Coactosin-like protein from Mytilus belongs to a family of small actin-binding proteins. The site considered here includes a helix bearing E16, A17, T19, I20, K23 and D24, a polar loop with D27 and H29 to T32, a strand from L47 to T50, and the helical lysines K56 and K60.

Target sequence: MEFTGFRKIAILDDQEAVTIAYKDVRDDHTDTKWLLLKYSAENKIVLHWTGSDCGKFFAKFTDKVRLFAFIRLDFEEKGPETIKRTKFVLLSWIGQDVANEKRQRVHGDRECIKSVIKDYDCELCLYEETGIDEKLILQKVEEAETK

The binder is a nanobody of 126 residues, numbered sequentially along the chain.

Starting design: DVQLVESGGGLVQAGGSLRLSCAASGFAISDLGSYWGRQAPGKGREWVSGIGRSASNTAYASSVKGRFTISRDNAKNTLYLQMNNLKPEDTALYYCVKSYIKESDDDERGGYYDYWGQGTQVTVSS

Initially, its CDR2 meets the target's K23, D24, D27 and T30, while CDR3 reaches the strand and lysines. All structures and effects described here come from computation, not experiment. Changes are always in the binder, and each trial is compared with the template, the best design so far.

## Trial 1: positions 53, 56 and 109

The prediction for R53Q, S56R and R109E together is a large gain in binding. In CDR2, Q53 keeps the backbone hydrogen bond that R53 makes to the target's D24. It also lies against T30 and D31 and hydrogen-bonds to T32 and the backbone of D31 and T32, as suits an amide that both donates and accepts. R56 forms a salt bridge with the target's D27, which serine only grazes, and the binder's S54 gains a backbone bond to D24. Position 109 in CDR3 makes no lasting contact in either form. The CDR2 contacts plausibly explain the gain, though no change is isolated. All three enter the template.

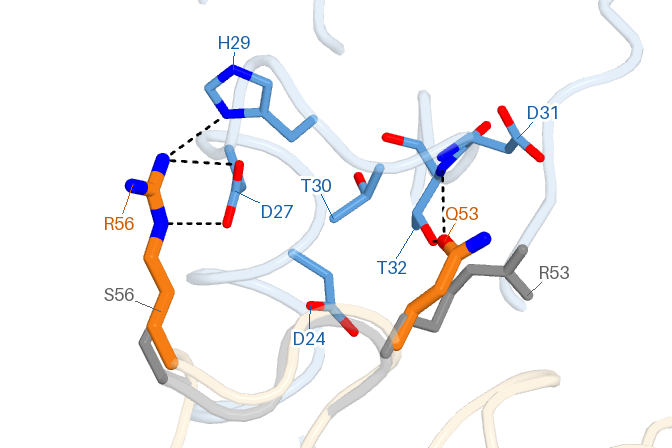
R53Q and S56R beside target D24, D27 and H29 to T32, with old side chains gray, new ones orange and target residues blue. Only one of the repeated predictions is pictured each time, with dashes for its possible hydrogen bonds; the text counts only contacts that most of the models share.

## Trial 2: position 110

The G110L variant is predicted to bind the target worse. In CDR3, G110 brushes the target's H48 and W49, whereas leucine rests against K38 and bonds to it through the backbone. The binder shifts, its E103 trades the target's K56 for K60, and hydrogen bonds from Y112 to H48 and from N57 to the K23 backbone disappear. The new contact apparently cannot repay this displacement, and glycine stays.

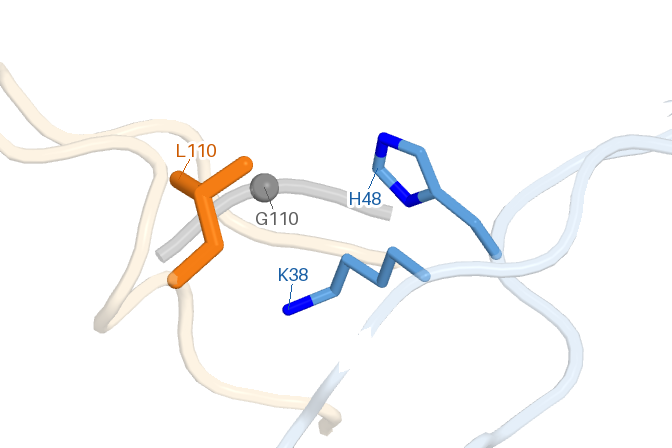
G110L with target K38 and H48, the old binder overlaid on the new pose.

## Trial 3: position 58

With T58G, the modelled binder is about as tight as the template. This CDR2 residue bonds to the target's K23 through its backbone, which glycine can do equally well. The pose moves: the binder's Q53 loses contacts with the target's T30 to T32, while S54 and R56 settle against T30 and S54 gains a bond to D24. These exchanges seem to balance, and T58 is kept.

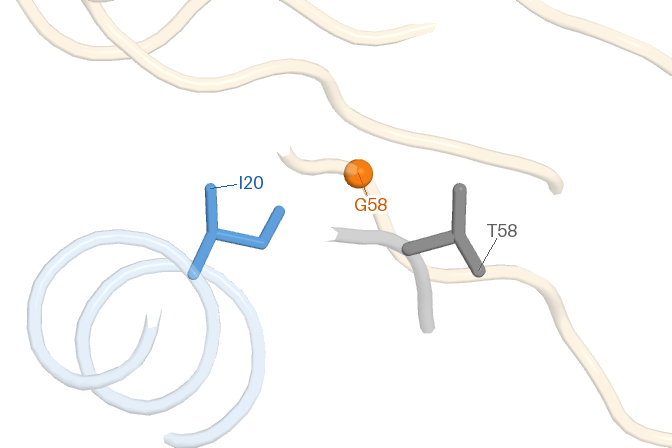
T58G near target I20.

## Trial 4: positions 52, 56 and 57

The G52Y, R56K and N57R variant is expected to bind far worse. It cannot be placed reliably, so only the template's contacts offer clues. G52 sits close to the target's I20 and D24, perhaps leaving no room for a ring. N57 hydrogen-bonds to D24, D27 and the K23 backbone, an arrangement that a long arginine may not reproduce. Lysine preserves the charge with which R56 engages D27, but not its shape. None of the changes is kept.

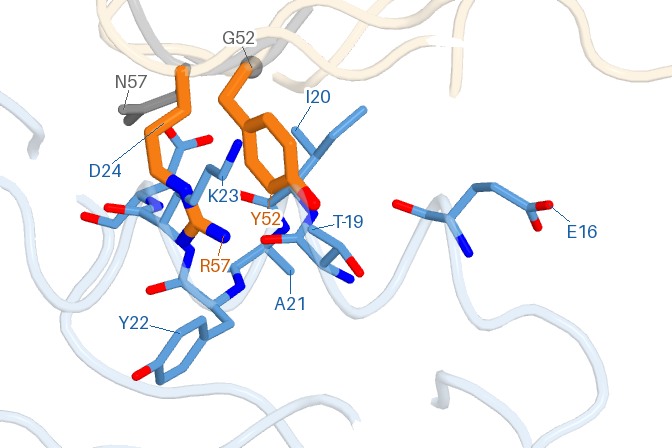
N57R and G52Y with target E16 and T19 to D24, the variant overlaid on the earlier pose.

## Trial 5: position 112

For this binder, Y112D hinders predicted binding. The CDR3 tyrosine lies against the target's L47 and H48 and forms a backbone-to-backbone hydrogen bond with H48. Aspartate holds no stable contact, the binder moves, and links to K23, D27 and K56 are also lost. The ring probably holds the backbone against the strand, as a small charged group cannot. Y112 remains.

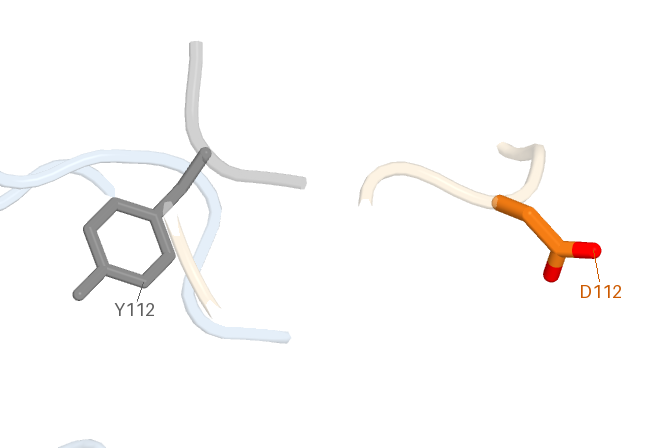
Y112D, the old binder overlaid on the new pose, with no target residue close enough to draw.

## Trial 6: positions 32, 53 and 56

Following L32G, Q53R and R56S, the binder is predicted to hold the target much less tightly. No dependable pose emerges. The CDR2 reversions remove the glutamine that bonds to the target's D31 and T32 and the arginine that pairs with D27. The binder's L32 only skims the target's T50, but glycine there may loosen CDR1. The contributions cannot be separated, and the template stands.

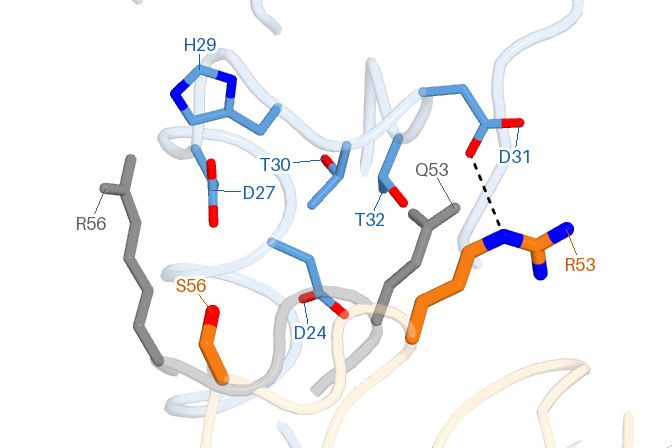
Q53R and R56S beside target D24, D27 and H29 to T32.

## Trial 7: positions 50, 54 and 110

The computed verdict on G50I, S54I and G110T is a large loss. The variant has no trustworthy placement. In the template, S54 hydrogen-bonds to the target's D27, and isoleucine would put hydrocarbon beside that carboxylate. G50 lies near the target's I20, and G110 near H48 and W49, so branched side chains could crowd either spot. All three changes are dropped.

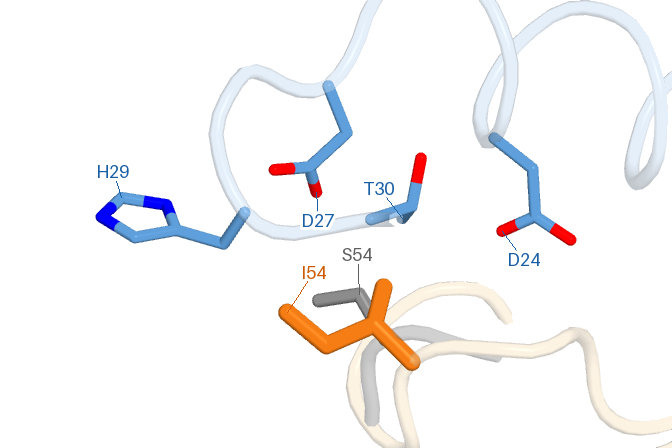
S54I with target D24, D27, H29 and T30.

## Trial 8: positions 102, 103 and 107

The K102D, E103Y and D107N variant binds worse in the model. In CDR3, E103 rests on the target's W49 and forms a salt bridge with K56, whereas tyrosine merely grazes K60. Positions 102 and 107 lose their light contacts with W49 and with H48 and K60, respectively. The pose shifts and CDR2 loses contacts with the target's polar loop. Removing the salt bridge is a plausible cause, though not an isolated one. The template is unchanged.

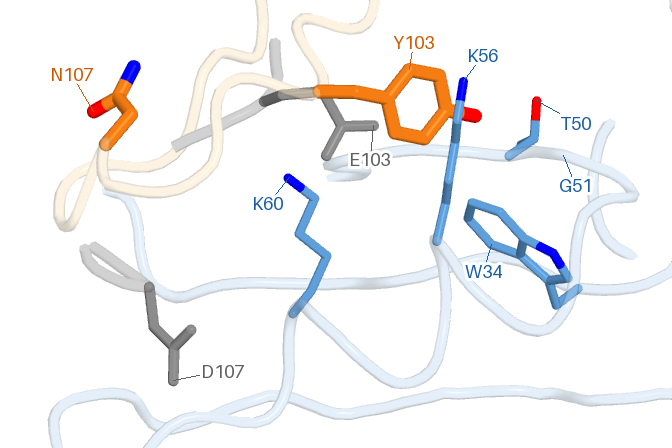
E103Y and D107N with target W34, T50, G51, K56 and K60, the old binder overlaid on the new pose.

## Trial 9: position 51

With I51F, the predicted binder is far looser than the template. Both residues at this CDR2 position make only glancing contact with the target's I20. The binder moves, and Q53 loses contacts with the target's T30 to T32, while S54 gains some with D24 and T30, and I101 with H48. T58G causes a similar exchange without penalty, so contacts alone do not explain the loss. The ring may disturb the support beneath CDR2, and I51 stays.

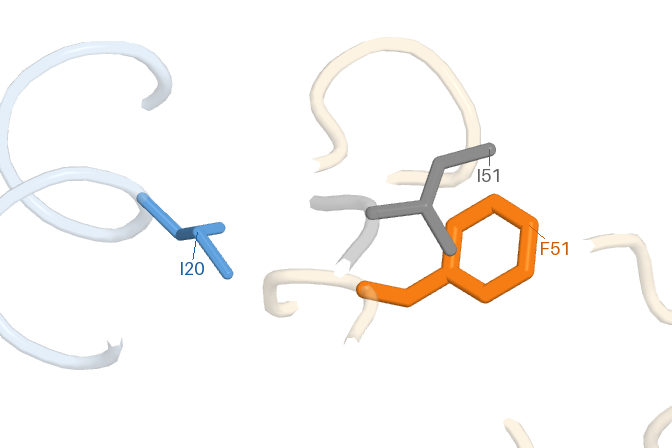
I51F near target I20.

## Trial 10: position 114

The D114E variant is expected to bind the target better. The change lengthens a CDR3 side chain by a methylene group and keeps its charge. Neither residue touches the target consistently, so the contacts leave the gain unexplained. E114 joins the template.

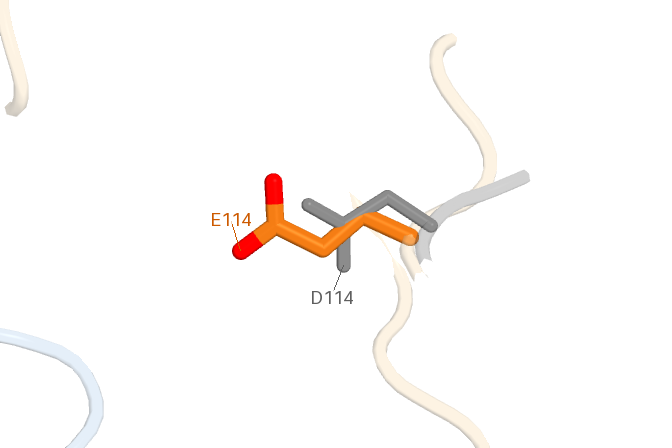
D114E, with no target residue close enough to draw.

## Trial 11: positions 53, 57 and 107

Together, Q53S, N57Y and D107S hinder modelled binding. S53 retains the backbone bond to the target's D24 but does not reach T30 to T32. Y57 lies against T19, I20 and K23, giving up the asparagine's hydrogen bonds. S107 lacks the salt bridge that D107 makes with K60 in the current template. The binder's I101 gains contact with T50, but S54, R56 and T58 lose bonds to D24, D27 and K23, respectively. Added packing seems a poor substitute for this polar network, and the changes are discarded.

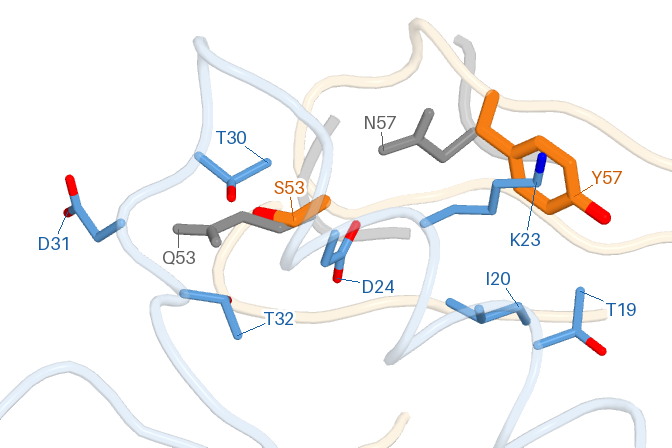
N57Y and Q53S with target T19, I20, K23, D24 and T30 to T32.

## Trial 12: position 108

Following E108D, the binder is predicted to bind about as tightly as the template. Neither acid makes a lasting contact from this CDR3 position, which may be why shortening it matters little. E108 is retained.

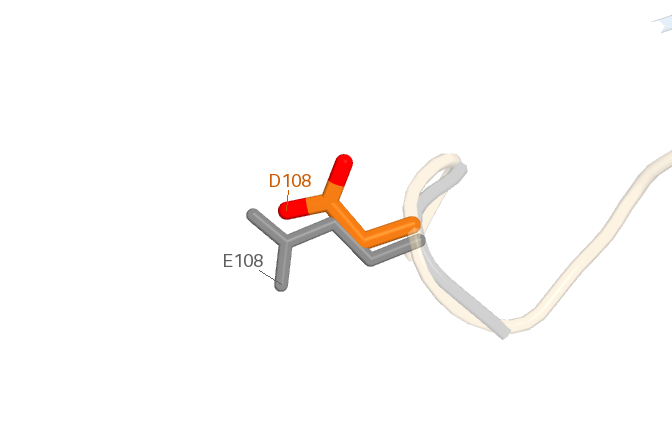
E108D, with no target residue near enough to show.

## Trial 13: position 51

The prediction for I51W is a large loss. Like isoleucine, tryptophan only brushes the target's I20. The pose shifts, bringing the binder's W47 against I20 and its S54 and R56 against T30, while Q53 loses contacts with T30 to T32. The parallel with phenylalanine suggests that aromatic bulk here distorts CDR2. I51 is kept.

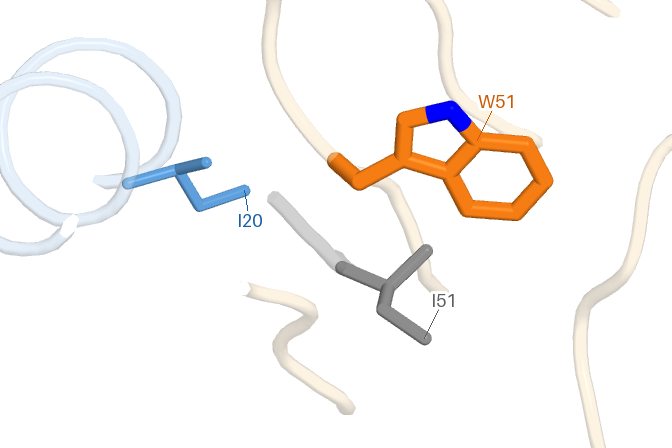
I51W near target I20.

## Trial 14: positions 52, 54 and 59

The G52K, S54Y and A59Y variant is computed to bind far worse. Its position on the target is unresolved. All three changes enlarge small CDR2 residues: G52 near the target's I20 and D24, S54 bonded to D24 and D27, and A59 against I20. Crowding is a reasonable inference, though no single change can be blamed. The template stands.

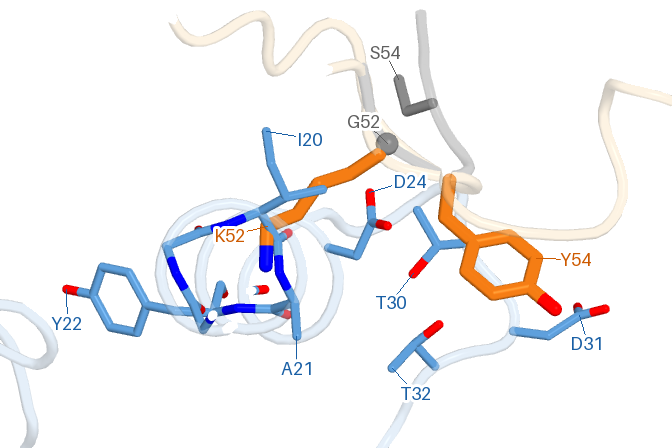
S54Y and G52K with target A17 to Y22, D24 and T30 to T32, the variant overlaid on the earlier pose.

## Trial 15: positions 58, 103 and 107

With T58G, E103R and D107N, the predicted binder is much looser than the template. No reliable pose is found. T58G alone is about neutral on an earlier template, which directs suspicion to CDR3. There, E103R puts a positive charge where the target offers K56, and D107N neutralizes the partner of K60. None is carried forward.

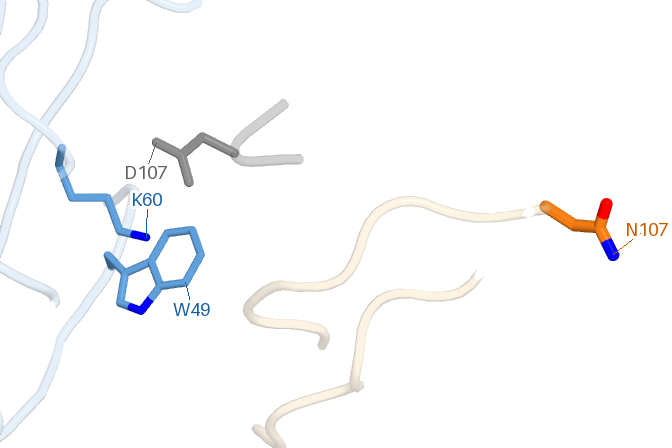
D107N with target W49 and K60, the variant overlaid on the earlier pose.

## What the target asks of a binder

The best design carries R53Q, S56R, R109E and D114E. It is predicted to bind far better than the start, with moderate confidence in the modelled interface.

Final design: DVQLVESGGGLVQAGGSLRLSCAASGFAISDLGSYWGRQAPGKGREWVSGIGQSARNTAYASSVKGRFTISRDNAKNTLYLQMNNLKPEDTALYYCVKSYIKESDDDEEGGYYEYWGQGTQVTVSS

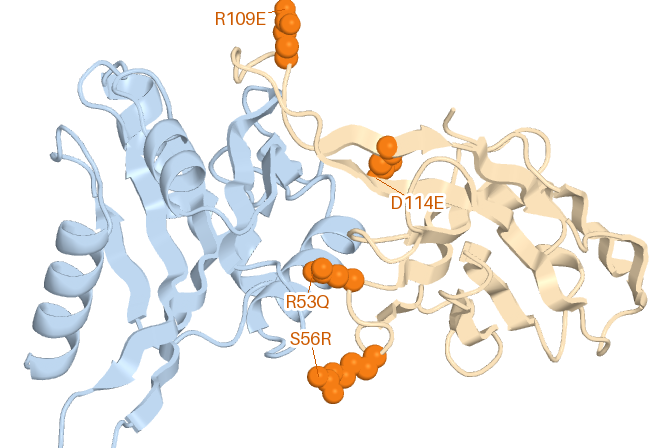
The final complex, with the target pale blue, the binder pale orange and side chains differing from the start as orange spheres.

The predictions favor a polar CDR2: glutamine at 53 for the target's T30 to T32, serine at 54 and asparagine at 57 for D24 and D27, and arginine at 56 for D27. Position 58 contributes through its backbone. In CDR3, they favor acids at 103 and 107 opposite the target's K56 and K60, and tyrosine at 112 against L47 and H48. Most of these preferences rest on grouped changes. Glutamate at 114 is preferred to aspartate for reasons the contacts do not reveal. The binder's Y35, W47 and A59 cover the target's first helix and I101 covers W49, although none is varied alone.

The predictions disfavor aromatic rings at 51, leucine at 110 and aspartate at 112. Less directly, they argue against enlarging the small residues at 50, 52, 54 and 59, or removing the acids that face the target's lysines.